The binder covers a mixed surface on a CheW-like domain-containing protein: nonpolar side chains from several strands, a short threonine-bearing helix, and surrounding loops that offer backbone groups and some charge. The binder itself is a helical minibinder of 88 residues. All the structures and binding effects here are computed, not measured, and may be mistaken.

Target sequence: MSEQSTDFIACMLIPLQQHYLLLPNTTLAEVIPMPDLEQVSGKPQYWVGQCNWHSWQIPVIDLEGLVQNHPANTADANKLCVIRGINDSSSVSVYGLPCYGVPQLIHLTESALQPIEDAEDSDYLHSQIQIGNNIAYIPNLDNIEATLN

Starting binder: EAAELEEEIRKFNEAQIPEQVKIYEGIMEYAEGQEGFQRELRAEYRIYKRKLKAAQDAGAPPIAIARIIQRFQRMAFRILLRLIRALQ

Computed backbone of the complex, before any changes:
Amino acid sequence: MSEQSTDFIACMLIPLQQHYLLLPNTTLAEVIPMPDLEQVSGKPQYWVGQCNWHSWQIPVIDLEGLVQNHPANTADANKLCVIRGINDSSSVSVYGLPCYGVPQLIHLTESALQPIEDAEDSDYLHSQIQIGNNIAYIPNLDNIEATLN
Amino acid sequence: EAAELEEEIRKFNEAQIPEQVKIYEGIMEYAEGQEGFQRELRAEYRIYKRKLKAAQDAGAPPIAIARIIQRFQRMAFRILLRLIRALQ
């Protein structure tokens, strides 16, 4: 008989360039080696490009670039996290986020999910939390997915 | 390849459906005394269960079922984050 007070939601902890990204585990479809990316014109500065995933062309974006409002900077990324999108207002059902290491499946307690007090606000984040010596972004995926049209 | 992806999603769905029950029950327990948050989560869970049953009865593709599961987990996680902040 398991203790429910310590196992709320399984999450994927994804290493980004300067932060971690924390996602509920059903969000992540696959982690693959970084594929060749095709550049696309007319997209915001955080847009990295697009690639082929199971015969679908999917967009790839730099989440840190989106949140921090800077051009995509993902040359050192070695993996791509493929994300299942569910926002009905977006025509994109799958998208990619560059990744800088090995994503981990973790279970977080309520105390671990406490937001840090001095975190900068963003329409693309629900909160930021401390994991070890690092900051993890908890993304507002609905708002992020709305940008992918 | 398409058949392999579909089978992987089917297995994912089978594993994740019981996990959503654990998520619901765990957050409801954590939210004891927080009637508004409990009501909100219960409403989302009822929507999720209704959509899941309808999709299963209709023989929906595995990806459609996976999206129903994902939507509930995403909403439940969001409710949990708001609840944690409110209890600070």

Each trial modifies the incumbent, the best design so far, which is initially the starting binder.

In trial 1, when Q to E at position 16 is introduced, predicted binding is greatly weakened. Q16, in helix 1, rests against target T26. Glutamate is nearly the same shape, so the charge is the likely problem, though the variant has no reliable bound structure to inspect.

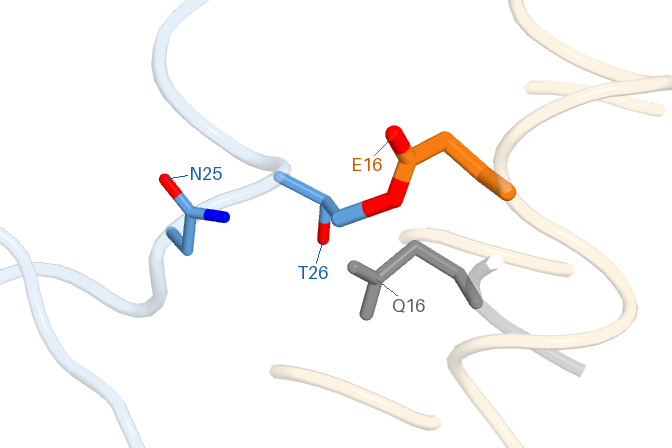
Q to E at position 16 beside target N25 and T26, with the old side chain gray, the new one orange and target residues blue. The close-ups each come from a single predicted structure, whose polar contacts are dashed; the text follows the consensus of the predictions, so the two can differ.

For trial 2, F to L at position 12 with L to Y at position 81, binding is expected to fall sharply. F12 in helix 1 lies on target T26, and L81 in helix 3 on target L113 and I138. Leucine may cover too little, or tyrosine may crowd a nonpolar patch. The complex is too uncertain to say, and neither substitution is isolated.

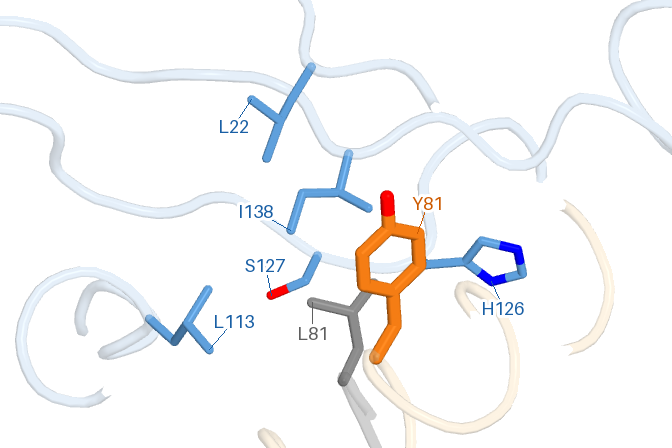
L to Y at position 81, with target L22, L113, H126 and I138.

With R to E at position 71, in trial 3, the modelled binder holds the target far less firmly. This helix 3 arginine leans on target I86, hydrogen bonds to its backbone and forms a salt bridge with target D88. No convincing docking emerges for glutamate, which would presumably put like charges together.

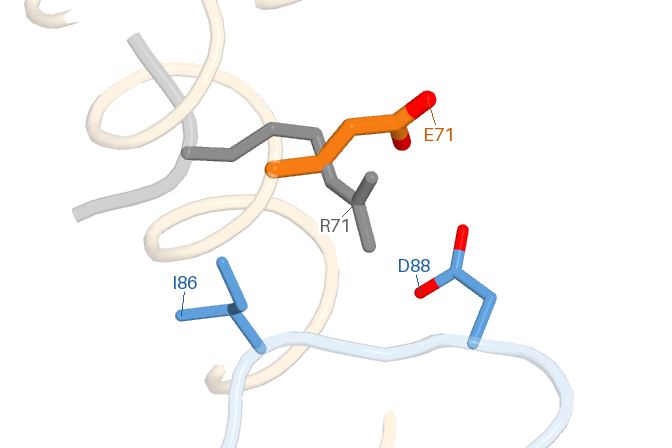
R to E at position 71, near target I86 and D88.

Trial 4 models G to I at position 26, which appears to impair binding severely. G26 in helix 1 only grazes target Q4 and F8. A branched side chain may not fit where glycine sits, but without a trustworthy complex that remains a guess.

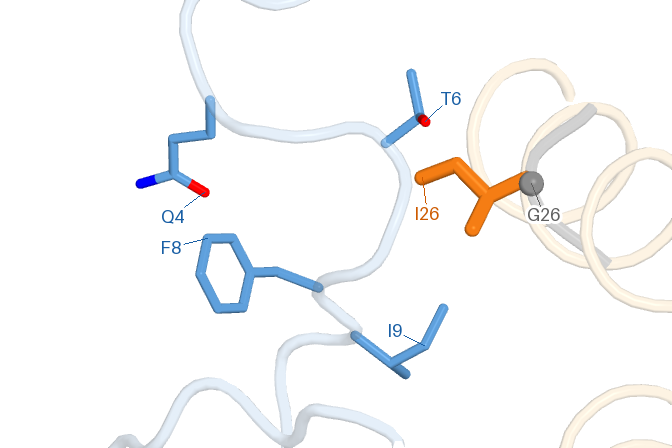
G to I at position 26, facing target Q4, T6, F8 and I9.

When trial 5 introduces R to L at position 71 and R to A at position 78, predicted binding is much weaker. R78, further along helix 3, hydrogen bonds to target H126 and pairs with target D142. Neither replacement can supply its arginine's polar interactions, a plausible cost, although the binder's placement is unresolved and the blame cannot be divided.

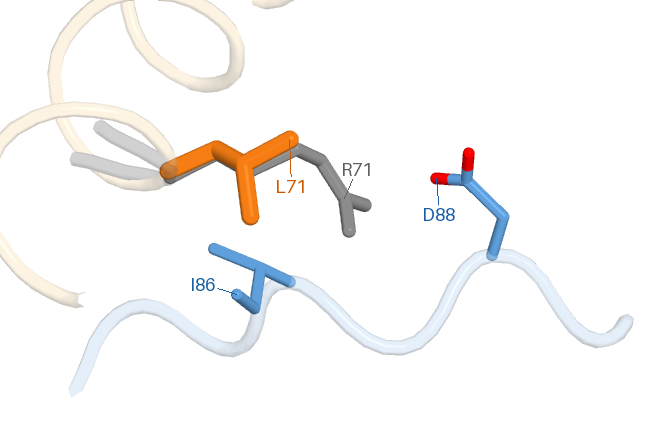
R to L at position 71, beside target I86 and D88.

For R to V at position 71, in trial 6, binding is expected to drop steeply. Valine scarcely reaches target I86, and both the backbone hydrogen bond and the bridge to target D88 disappear. A new contact between binder Q88 and target Q114 does not compensate. Every replacement tried here suggests that arginine's reach and positive, hydrogen-bonding tip matter.

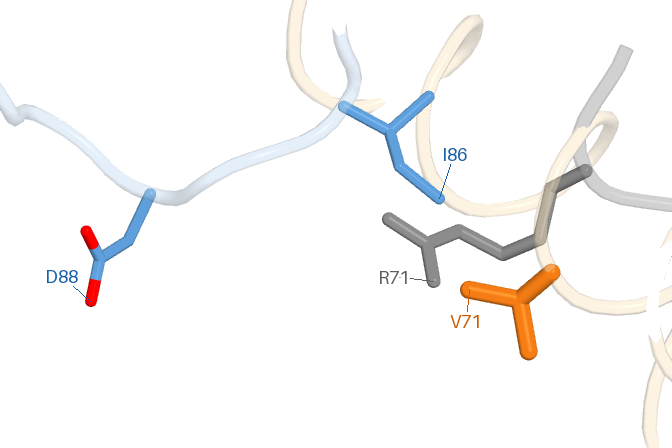
R to V at position 71, with target I86 and D88.

With F to L at position 77, in trial 7, the binder is predicted to grip far less firmly. From helix 3, the ring spans target I9, C11, L22 and P24. The variant cannot be placed with confidence, but since leucine is also nonpolar, the patch probably needs the ring's size and flat face.

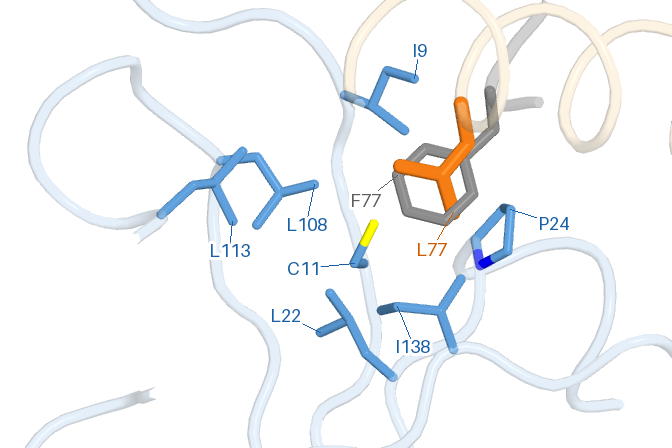
F to L at position 77, among target I9, C11, L22 and P24.

Trial 8 models Q to V at position 70, which appears to enhance binding greatly. Q70 in helix 3 lies against target T26, R84 and I86 and hydrogen bonds to the R84 backbone. Valine gives up that bond, keeps those neighbours and adds target T27. Elsewhere, binder I63 settles onto target W56 and S93, while binder R74 loses its bridge to target D142. A compact nonpolar group likely fills this spot without the cost of burying an amide. This variant becomes the incumbent.

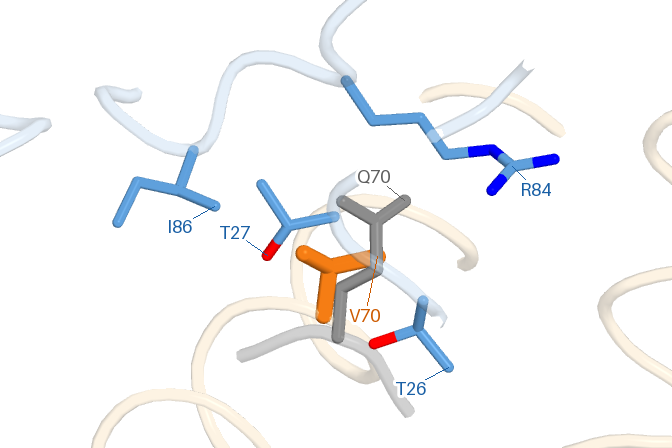
Q to V at position 70, among target T26, T27, R84 and I86.

When A to N at position 2 enters the incumbent in trial 9, predicted binding is essentially unchanged. At the start of helix 1, alanine just brushes target S55, and asparagine brushes target S55 and W56. The position seems too peripheral to matter much, and alanine stays.

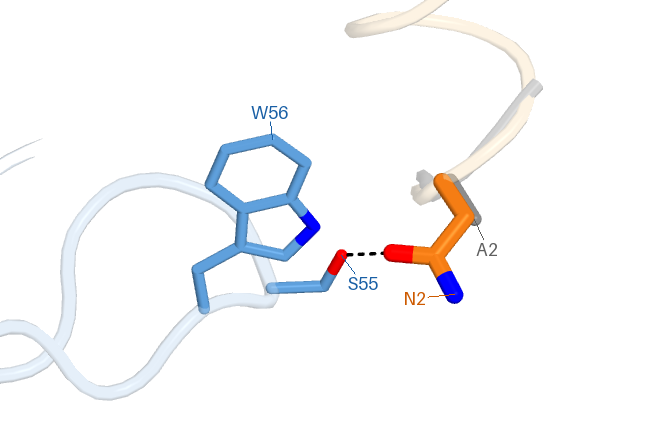
A to N at position 2, near target S55 and W56.

For trial 10, F to Y at position 12 with R to A at position 78, binding is expected to fall a long way. Tyrosine keeps the ring's contacts with target T26 and R84 and adds a hydrogen bond to the T26 backbone. Alanine, however, abandons target H126, and binder Q73 loses hydrogen bonds to target N25 and the T26 backbone. Both variants lacking R78 fare badly, but each carries another substitution, so its importance is only suspected.

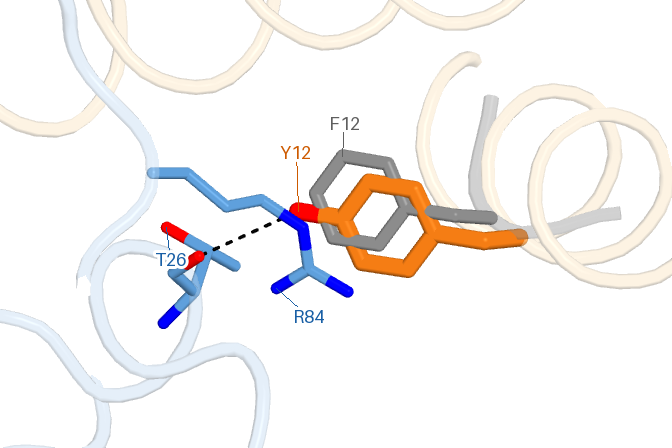
F to Y at position 12, against target T26 and R84.

With F to H at position 12 and V to Y at position 70, in trial 11, the computed hold on the target is far looser. Histidine keeps target R84 but leaves T26, while tyrosine keeps target R84 and I86 but leaves T26 and T27. Binder R71 also loses its bond to the target I86 backbone. Poorer packing over the threonines may explain the result, and either substitution could contribute.

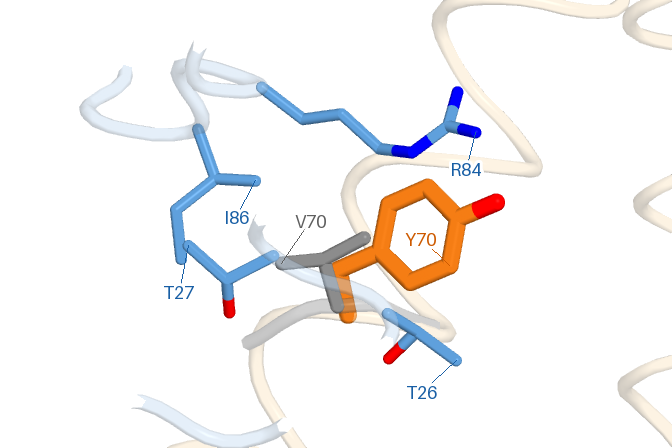
V to Y at position 70, with target T26, T27, R84 and I86.

Trial 12 models K to R at position 51 with Q to E at position 73, and binding appears unaffected. K51 in helix 2 has no lasting target contact, whereas arginine forms a salt bridge with target D88. In helix 3, glutamate preserves glutamine's packing on target I9, P24 and T26 and its bond to the T26 side chain, but loses those to target N25 and the T26 backbone. Gain and loss may cancel, or both may be small. Neither substitution is kept.

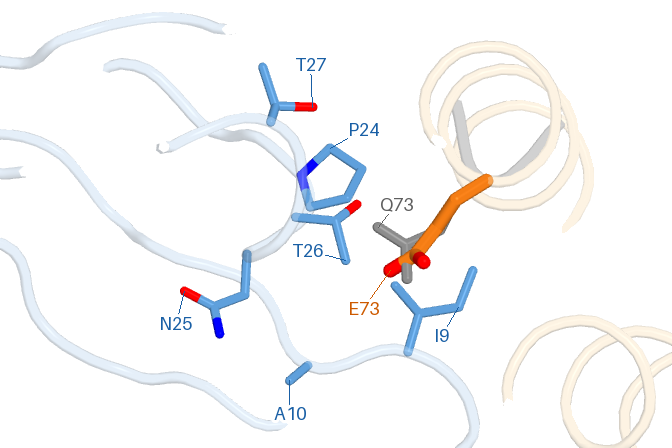
Q to E at position 73, beside target I9, P24, N25 and T26.

When L to S at position 81 is introduced in trial 13, predicted binding is severely weakened. In the incumbent, leucine nestles against target L108 and I138, which serine hardly reaches. A small hydroxyl side chain probably leaves this greasy patch underfilled, and the design keeps its leucine.

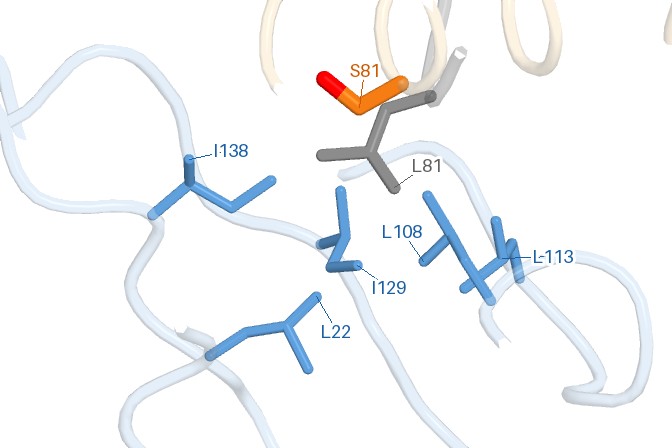
L to S at position 81, among target L22, L108, L113 and I138.

For F to W at position 12, in trial 14, binding is expected to hold. Tryptophan covers target T26 and R84 as phenylalanine does, though binder Q16 slips off target T26 and binder V70 off target T27. The larger ring seems tolerated without adding anything, so F12 remains.

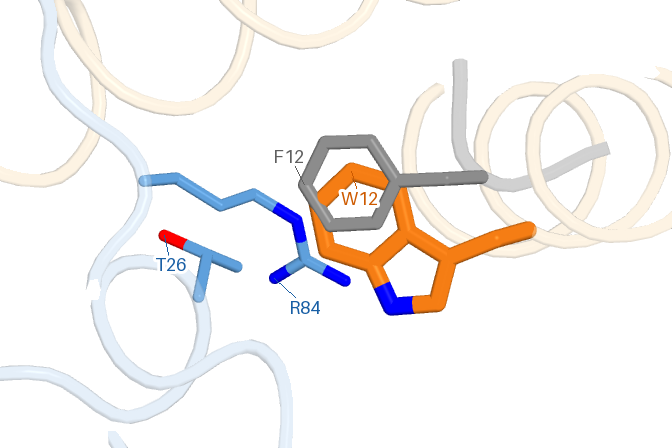
F to W at position 12, against target T26 and R84.

With E to S at position 1 and R to Y at position 74, in trial 15, the binder is predicted to hold more firmly. At the N terminus, glutamate's contact with target H54 gives way to a glancing one with target S55. In helix 3, tyrosine loses target P24 but retains arginine's packing on target I86 and L141 and its hydrogen bond to the P139 backbone, adding bonds to target H126 and the L141 backbone. Binder K51 and R67 also pick up target D88 and N87, respectively. A ring with a hydrogen-bonding tip looks well suited here, though neither substitution is tested alone. Both pass into the new incumbent.

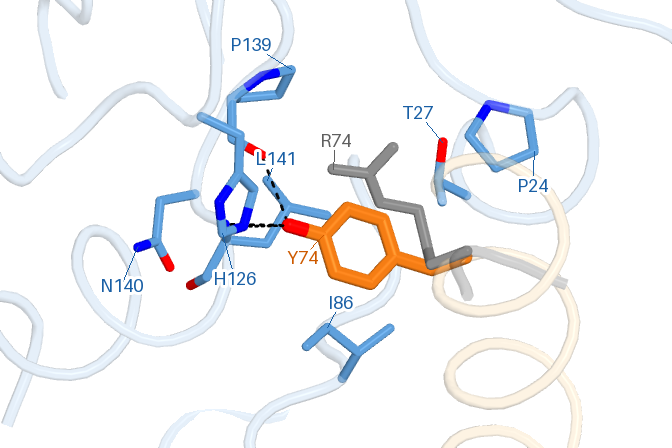
R to Y at position 74, with target I86, H126, P139 and L141.

Trial 16 models I to W at position 84 with R to M at position 85, which appears to leave binding much as it is. Near the end of helix 3, tryptophan keeps isoleucine's contacts with target L108, T109 and L113 and extends to T6 and E110. Methionine retains target P115 but not L113, and binder Y74 loses its bond to target H126. The wider coverage brings no net benefit, and the incumbent stands.

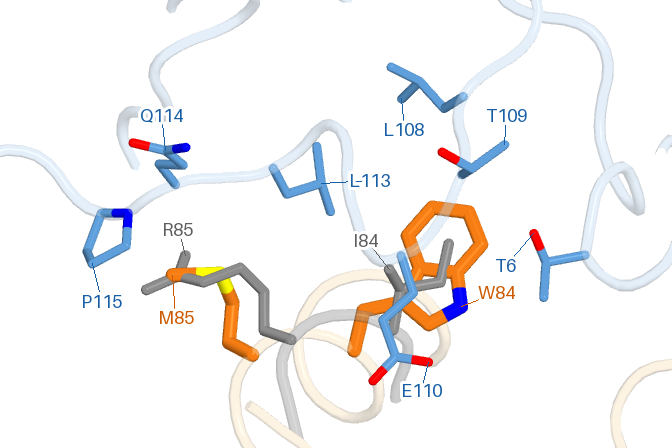
I to W at position 84 and R to M at position 85, near target T6, L108, E110, L113 and P115.

When R to A at position 67 is introduced in trial 17, predicted binding is about the same. This helix 3 arginine hydrogen bonds to the backbone of target N87, S90 and V92, whereas alanine simply sits against target I86 and D88. New contacts from binder I68 to target D88 and binder R71 to target N87 may compensate, but they do not fully explain the tolerance. R67 is retained.

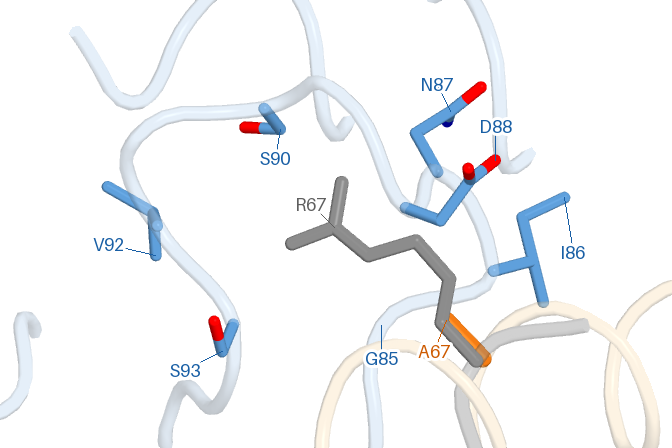
R to A at position 67, beside target I86, N87, D88, S90 and V92.

The best design of the series is that of trial 15, carrying S1, V70 and Y74. It is predicted to bind far better than the start, through a confidently modelled interface.

Final binder: SAAELEEEIRKFNEAQIPEQVKIYEGIMEYAEGQEGFQRELRAEYRIYKRKLKAAQDAGAPPIAIARIIVRFQYMAFRILLRLIRALQ

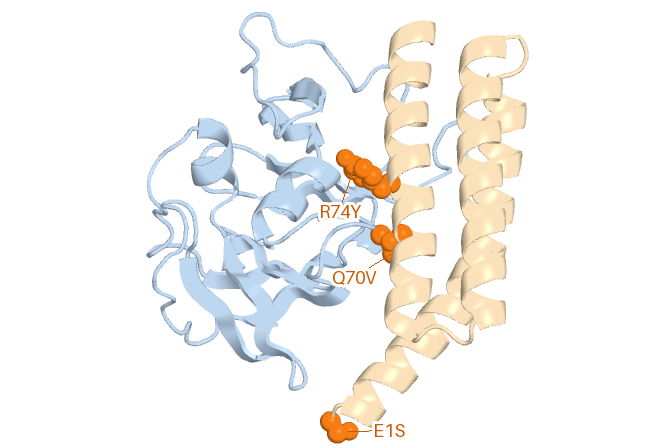
The whole final complex, with the target pale blue, the binder pale orange and the side chains that differ from the start as orange spheres.

The predictions favor a binder that lays helix 3 across this surface with side chains sized to each patch: compact valine at 70 against target T26, T27 and I86, phenylalanine at 77 over target C11, L22 and P24, and leucine at 81 against target L108 and I138. They favor arginine at 71, which bonds to the target I86 backbone and finds an acidic partner, target D88 at the start and D142 in the final design. Tyrosine at 74 and arginine at 78, both reaching target H126, look desirable, though the evidence comes from paired substitutions. On helix 1, the preference is for a large aromatic ring at 12, neutral glutamine at 16 and glycine at 26. Positions 2 and 67 tolerate the substitutions tried, as do the pairs 51 with 73 and 84 with 85. The predictions argue against negative charge at 16 or 71, bulk at 26 and possibly 70, and smaller side chains at 71, 77 or 81.